Engineer: The target is phosphoribosyl-ATP pyrophosphatase from Sinorhizobium medicae.

Target sequence: MTEFTLSDLEKIVATRARAAPEESWTAKLVAAGQKKAAKKLGEEAVETVIAAIGDDRKNLVDESADLLYHLMVVLNIAAIPLQDVMSELARRTSQSGLQEKANRQNP

Starting nanobody, numbered sequentially along the chain: QVQLVESGGGLVQSGDSLRLSCTASGRTSSIMITGWYRQAPGKRRELVADISSGGSTDYADSVKGRFTISRDNTKDTVYLQMNSLKPEDTAVYYCNAVLKGLLQDYWGKGTQVTVSS

The two are predicted to dock like this:
Amino acid sequence: MTEFTLSDLEKIVATRARAAPEESWTAKLVAAGQKKAAKKLGEEAVETVIAAIGDDRKNLVDESADLLYHLMVVLNIAAIPLQDVMSELARRTSQSGLQEKANRQNP
Amino acid sequence: QVQLVESGGGLVQSGDSLRLSCTASGRTSSIMITGWYRQAPGKRRELVADISSGGSTDYADSVKGRFTISRDNTKDTVYLQMNSLKPEDTAVYYCNAVLKGLLQDYWGKGTQVTVSS
Repeated sequence: MTEFTLSDLEKIVATRARAAPEESWTAKLVAAGQKKAAKKLGEEAVETVIAAIGDDRKNLVDESADLLYHLMVVLNIAAIPLQDVMSELARRTSQSGLQEKANRQNP
Repeated sequence: QVQLVESGGGLVQSGDSLRLSCTASGRTSSIMITGWYRQAPGKRRELVADISSGGSTDYADSVKGRFTISRDNTKDTVYLQMNSLKPEDTAVYYCNAVLKGLLQDYWGKGTQVTVSS
């Protein structure tokens, strides 16, 4: 069985972004522009918070999926590859080691 | 699957008000967002207003202050109240719903709104 990844989601978003707006929600957001897409992302973030606070496990999964989808749309409109985000996260997860090395060289 | 039925279109004079209704049936609990789009002859279909399942609304700049989108969850119905109508509001108005998950689009057949000067 093949695991569904954020890279798979990125590809789906890119494909849907090229469709006609009447055929795809993603294309509707792209046509509307980054302001609309970012507003929708913020709305999903709020819904995710509400689901988390309300201890609604099923809804939290659903809102988290919606949140991730709309983040990918925002990145697509900005022409930022998912890999750039993942590379930044990788840099941060090694930061304590890199920071420690920097601190030794610059005490 | 979701079916959408629009009603409330018609011929009115400039300055008049009109209320469109979009009633959804089927998997209505899966709807993420419902919206009104319009298409005038020779133009692209454009967003007029939408309302999310959480109640958040958004409007095209050309209709802000004149149009109001609202929802009655007990009737699975979304309304578009159109005040101060102008001839440039003349178009076929379509209801759209997007479902959670695969983000499938569903469209109504549209209702004609004609605003005479």

Analyst: Every structure and outcome here is a computed prediction, and none comes from an assay.

Engineer: The first variant is D58Q, in the nanobody's CDR2. What happens?

Analyst: Predicted binding is weaker than for the starting design, which remains the baseline. D58 lies against the target's K36 and forms salt bridges with K36 and K39. Glutamine is still polar but uncharged, so it may offer those lysines too little in return. The model cannot place this variant reliably, leaving its new contacts unknown.

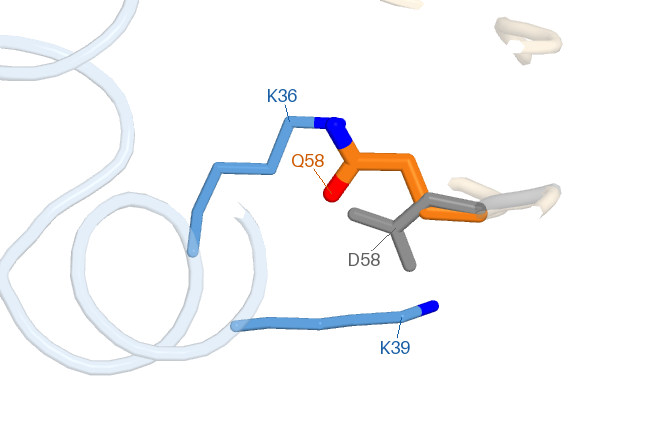
D58Q laid onto the earlier design's pose near target K36 and K39, with the old side chain gray, the new one orange and target residues blue. Only one of the repeated predictions is pictured each time, with dashes for its possible hydrogen bonds; the text follows the consensus of the predictions, so the two can differ.

Engineer: What about I33E, in CDR1?

Analyst: It is less likely to bind, by the model, and is set aside. I33 makes a nonpolar contact with the target's W25. Putting a charge beside that ring may cost more than this design can recover, although no dependable pose emerges to show where the glutamate goes.

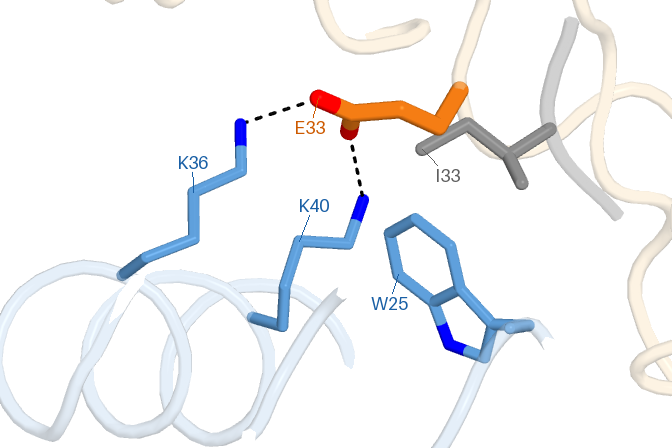
I33E with target W25, K36 and K40.

Engineer: And D105F, in CDR3?

Analyst: That weakens predicted binding, so the baseline stands. D105 hydrogen-bonds to the backbone of the target's W25 and forms a salt bridge with K28. A phenylalanine side chain can do neither. With the variant's placement uncertain, there is no sign that the ring finds a compensating contact in this design.

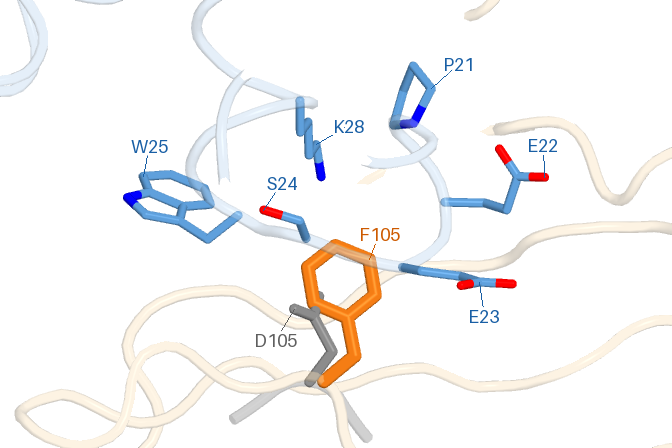
D105F beside target residues P21 through W25 and K28.

Engineer: How does G54L in CDR2 fare together with G101R and L103W in CDR3?

Analyst: Predicted binding is stronger, and all three enter the baseline. G54 only grazes the target's E47, whereas leucine rests against E43 and E47. G101 has no steady contact, and arginine just reaches D66. Tryptophan at 103 keeps leucine's contacts with target W25 and Y69 and adds packing and a hydrogen bond with D66. The nanobody's S52 also gains a hydrogen bond to E43. Larger side chains plausibly fill unused space along the target's helices, but the credit belongs to the set.

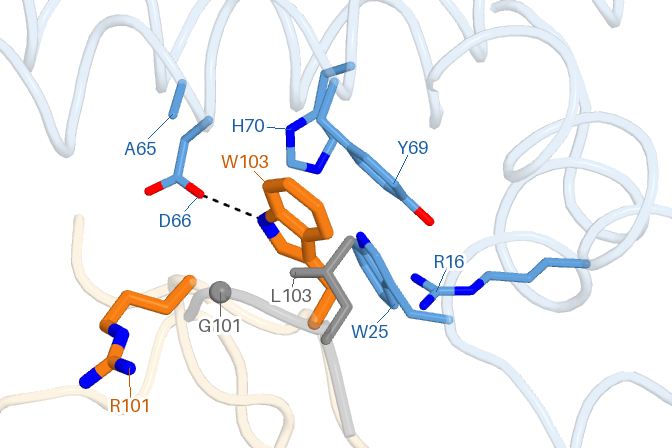
L103W and G101R with target R16, W25, A65, D66, Y69 and H70.

Engineer: What comes of T57E in CDR2, plus N96D and V98Y in CDR3?

Analyst: The model rates this variant less likely to bind than the baseline, so it is dropped. D96 turns a faint contact with the target's K28 into a salt bridge, and Y98 meets W25 as valine does. However, position 57 loses its backbone hydrogen bond to K39, and the nanobody's W103 no longer sits against W25 or D66. The bulkier tyrosine might crowd W103, though no mutation is isolated here.

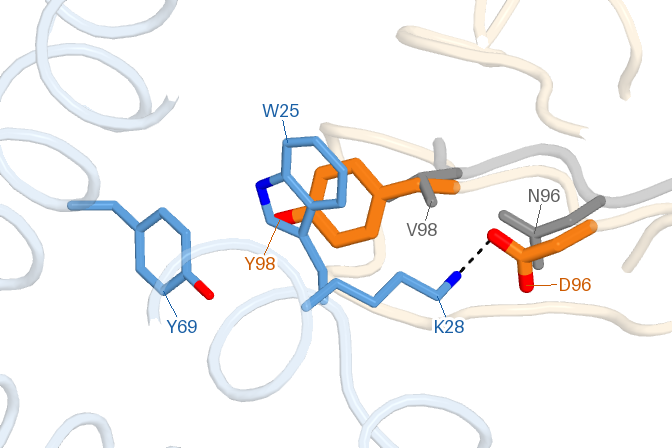
V98Y and N96D with target W25, K28 and Y69.

Engineer: What does D105F do on the present baseline?

Analyst: Here it strengthens predicted binding and is carried forward. The aspartate's bonds to target W25 and K28 give way to a ring lying along E22, E23, S24 and W25, where a loop meets a helix. K28 finds other partners, gaining a salt bridge with the nanobody's D50 and trading packing for a hydrogen bond with its Y37. W103 also reaches target H70, while the S52 bond to E43 and the L54 contact with E47 disappear.

The same mutation is unfavorable in the starting design, so its effect depends on G54L, G101R or L103W. Perhaps they hold the nanobody well enough for it to exchange polar bonds for a broader contact.

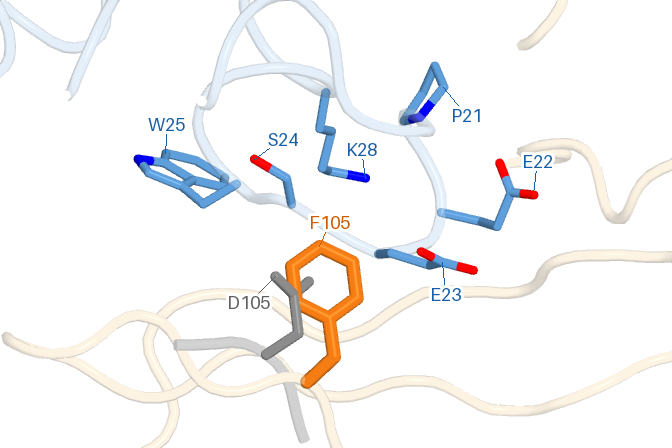
D105F with target P21, E22, E23, S24, W25 and K28.

Engineer: Next is M32I in CDR1, with D50E in CDR2 and R101G in CDR3.

Analyst: Predicted binding is much weaker, and none is kept. In the baseline, M32 touches target W25 and K40, D50 pairs with K28 and K36, and R101 now lies against D62 in a salt bridge. Isoleucine branches near the backbone, glutamate moves the charge outward, and glycine removes the side chain. Any of these could matter, and the model offers no trustworthy complex to distinguish them.

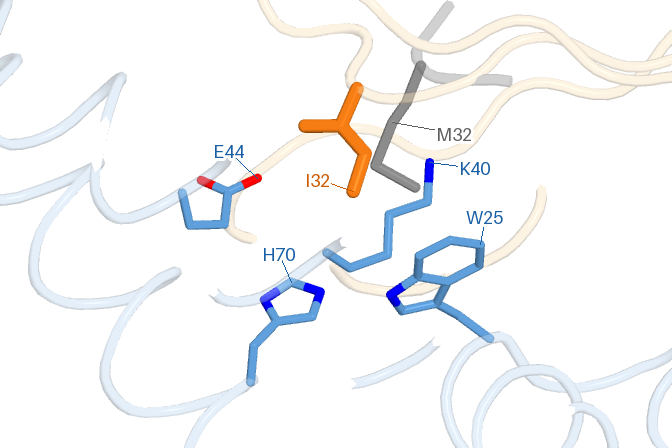
M32I with target W25, K40, E44 and H70.

Engineer: How about L54R and S56H in CDR2, along with W103V?

Analyst: By the model, that is far less likely to bind, and the baseline is unchanged. L54 rests on target E43, S56 hydrogen-bonds to K39, and W103 spans W25, Y69 and H70. Valine is probably too small to cover that aromatic patch. Still, the pose is unresolved, and the CDR2 mutations may share the blame.

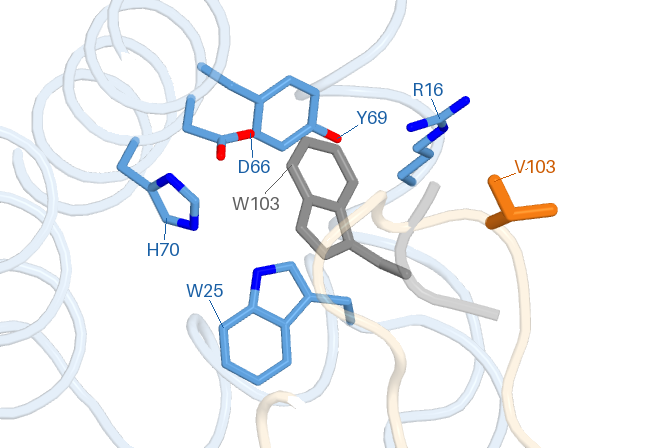
W103V laid onto the earlier design's pose, with target R16, W25, D66, Y69 and H70.

Engineer: Suppose the mutations are L54F, S56D and F105R.

Analyst: They weaken predicted binding sharply and are discarded. Aspartate at 56 might seem suited to the target's K39, and arginine at 105 to E22 and E23. Yet they replace a hydrogen-bonding serine and a ring that fits along the loop, while the leucine against E43 becomes bulkier. No reliable placement results, so nearby opposite charges appear insufficient to support this combination.

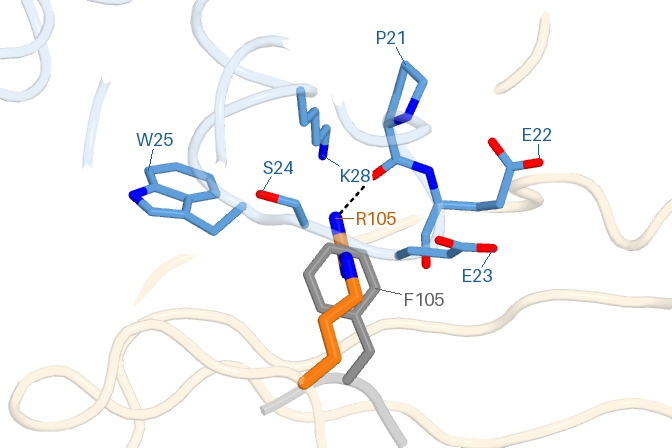
F105R near target P21 through W25 and K28.

Engineer: What is the prediction for I33Y, S56P and D58N?

Analyst: This variant is much less likely to bind, by the model, so the baseline holds. I33 by now only brushes target W25 and K28, and tyrosine demands more room there. Proline removes the hydroxyl at the position bonded to K39 and constrains the CDR2 backbone. Asparagine gives up the salt bridge to K36. Without a settled pose, these possible costs cannot be separated.

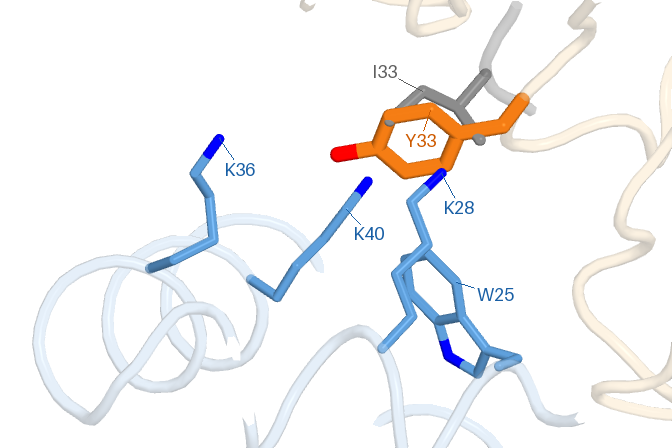
I33Y with target W25, K28, K36 and K40.

Engineer: And I33G combined with W103F and F105N?

Analyst: Predicted binding falls a long way, and all three are left behind. Each shrinks a side chain near the target's W25. Glycine removes a marginal contact, phenylalanine offers less surface toward Y69 and H70, and asparagine replaces the ring along the loop. The combined loss of nonpolar surface is a plausible cause, but the model cannot position the variant with confidence.

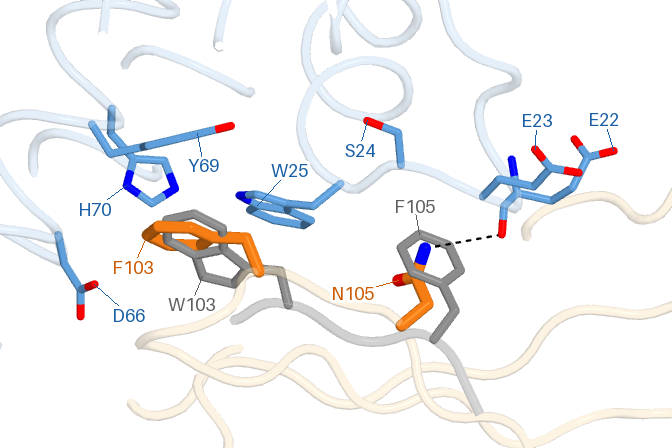
F105N and W103F with target E22 through W25, D66, Y69 and H70.

Engineer: What does W103K do alone?

Analyst: It gives weaker predicted binding, so tryptophan stays. Lysine still lies against the target's W25 and gains a salt bridge with D66, but it loses Y69 and H70. This suggests that a broad ring covering the aromatic patch is worth more here than a charge pair at its edge.

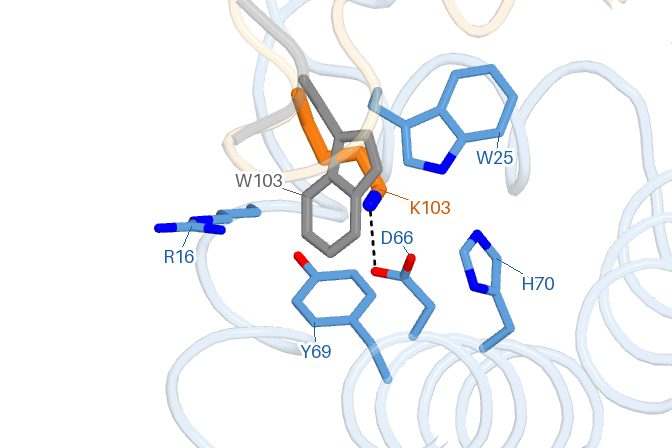
W103K with target R16, W25, D66, Y69 and H70.

Engineer: And R101M alone?

Analyst: The model finds it far less likely to bind, and arginine is retained. R101 both rests against target D62 and forms a salt bridge with it. Methionine is also long and flexible but has no charge, and the variant has no convincing pose. Together with the earlier set containing R101G, this suggests the baseline has come to rely on a positive group beside that acidic helix.

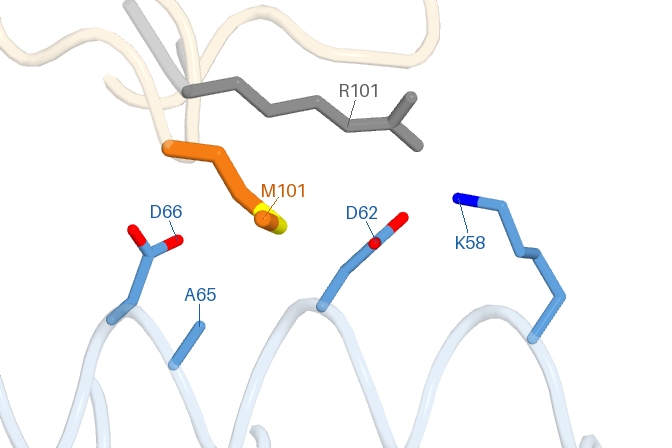
R101M with target K58, D62, A65 and D66.

Engineer: What happens with D50Y, L54D and D58T, all in CDR2?

Analyst: Predicted binding is far weaker, and the baseline stays. The variant removes D50's salt bridges to target K28 and K36, along with D58's to K36. It also puts an acid where leucine meets E43. Lost attraction and added repulsion could both contribute, though the new arrangement is too uncertain to tell.

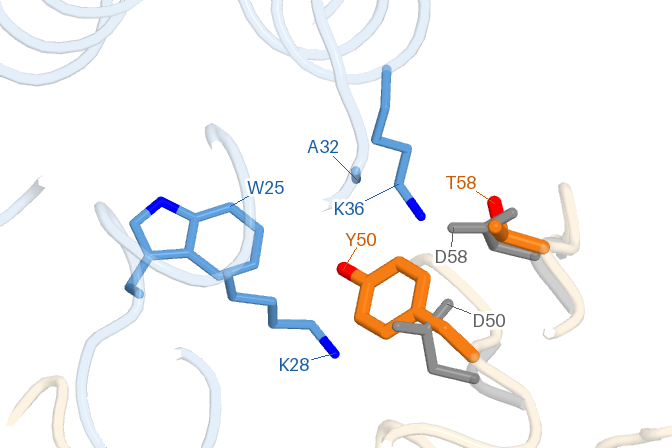
D50Y and D58T laid onto the earlier design's pose, with target W25, K28, A32 and K36.

Engineer: How does D58F compare with the baseline?

Analyst: It is more likely to bind, by the model, and becomes the new baseline. Phenylalanine exchanges the salt bridge with target K36 for packing against A32 and K36. The nanobody's L47 gains contact with K28 and S52 regains its hydrogen bond to E43, while Y37 loses its bond to K28.

Lysine has a hydrocarbon stem that a ring can cover, and D50 remains to balance its charge. Glutamine, asparagine and threonine at 58 all lack both the acid and the ring, which may help explain those variants, although their other residues differ too.

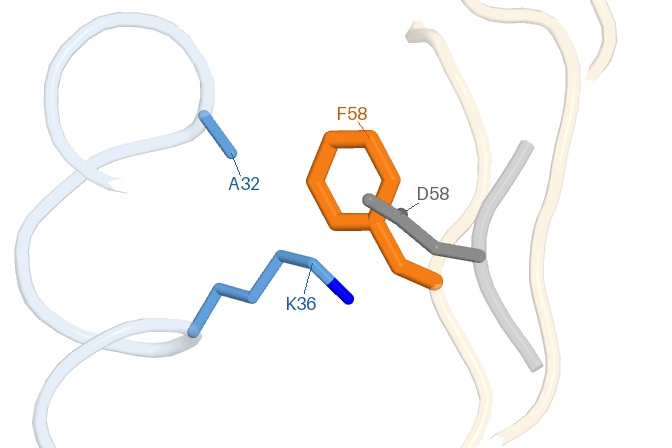
D58F with target A32 and K36.

Engineer: What about T57N, next door?

Analyst: Predicted binding is essentially unchanged, so threonine stays. Both residues make only glancing contact with the target's K39, and this exchange of small polar side chains seems to alter little at the interface.

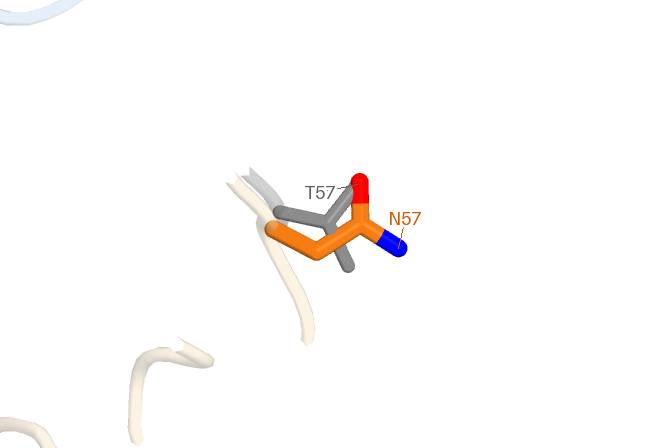
T57N, with no target residue close enough to be drawn.

Engineer: And D50P?

Analyst: That makes the nanobody much less likely to bind, by the model, and it is not adopted. Proline cannot reproduce D50's salt bridges with target K28 and K36, and it may distort the strand leading into the CDR2 loop. No credible pose remains. The sets containing glutamate or tyrosine here also fare poorly in the predictions, consistent with a need for aspartate's charge and short reach.

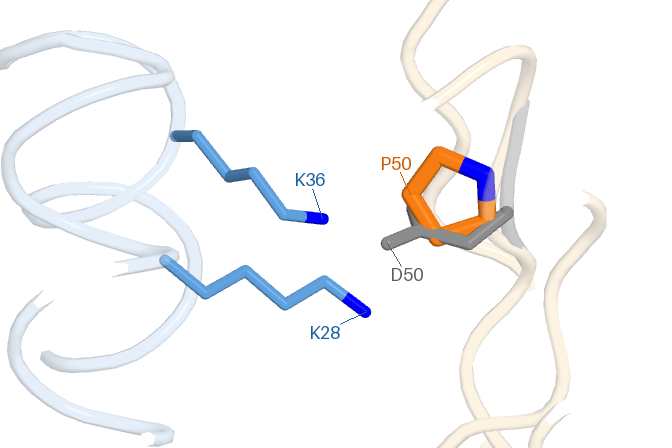
D50P laid onto the earlier design's pose, with target K28 and K36.

Engineer: What results from I33E and T34I in CDR1, with S53R in CDR2?

Analyst: Predicted binding is stronger, and all three are kept. E33 preserves isoleucine's contact with target W25 and adds salt bridges to K28 and K36. R53 pairs with E47, where serine has no steady partner. Neither threonine nor isoleucine at 34 makes a stable target contact, so contacts do not explain any part it plays.

I33E alone is unfavorable in the starting design. Here, F105 and F58 have replaced acids that paired with those lysines, possibly making a new acid more useful. Its own contribution is not isolated, however.

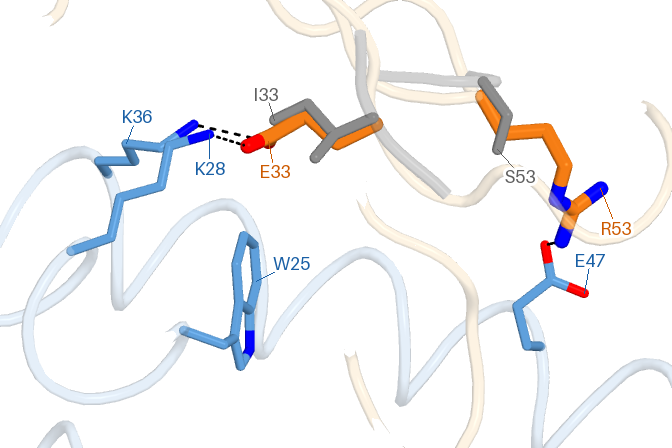
I33E and S53R with target W25, K28, K36 and E47.

Engineer: Which design is best overall?

Analyst: This last one, carrying I33E, T34I, S53R, G54L, D58F, G101R, L103W and D105F. Its modelled interface is confident, and predicted binding is far stronger than at the start.

Final sequence: QVQLVESGGGLVQSGDSLRLSCTASGRTSSIMEIGWYRQAPGKRRELVADISRLGSTFYADSVKGRFTISRDNTKDTVYLQMNSLKPEDTAVYYCNAVLKRLWQFYWGKGTQVTVSS

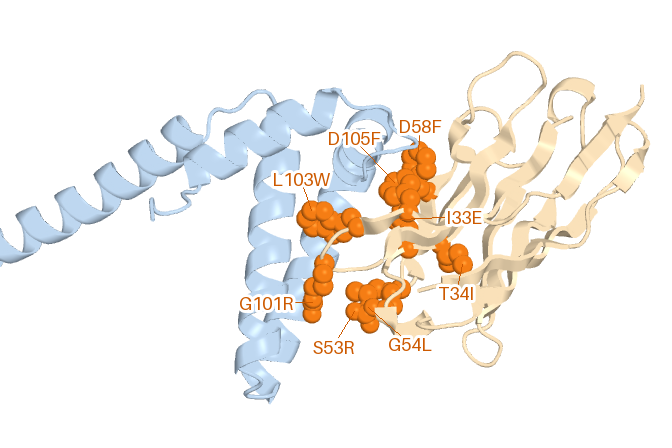
The whole final complex, with the target pale blue, the nanobody pale orange and side chains that differ from the start as orange spheres.

Engineer: So what does this target want from a binder?

Analyst: The predictions favor close packing around the target's W25, supplied by the nanobody's M32, V98, W103, F105 and the stem of E33. Large rings suit three positions: tryptophan at 103 for target Y69 and H70, phenylalanine at 105 for the loop from E22 to S24, and phenylalanine at 58 for A32 and K36.

They also favor well-placed charges. The nanobody's D50 and E33 meet target K28 and K36, R101 meets D62, E63 and D66, and R53 meets E47. L54 and S52 engage target E43, while framework residues Y37, R44 and W107 gather at E22 and L47 touches K28.

The predictions argue against replacing D50, removing the charge at 101, or trading the rings at 103 and 105 for smaller or charged side chains. An added salt bridge need not repay lost packing, and a mutation that weakens predicted binding in one design can strengthen it once other contacts are in place.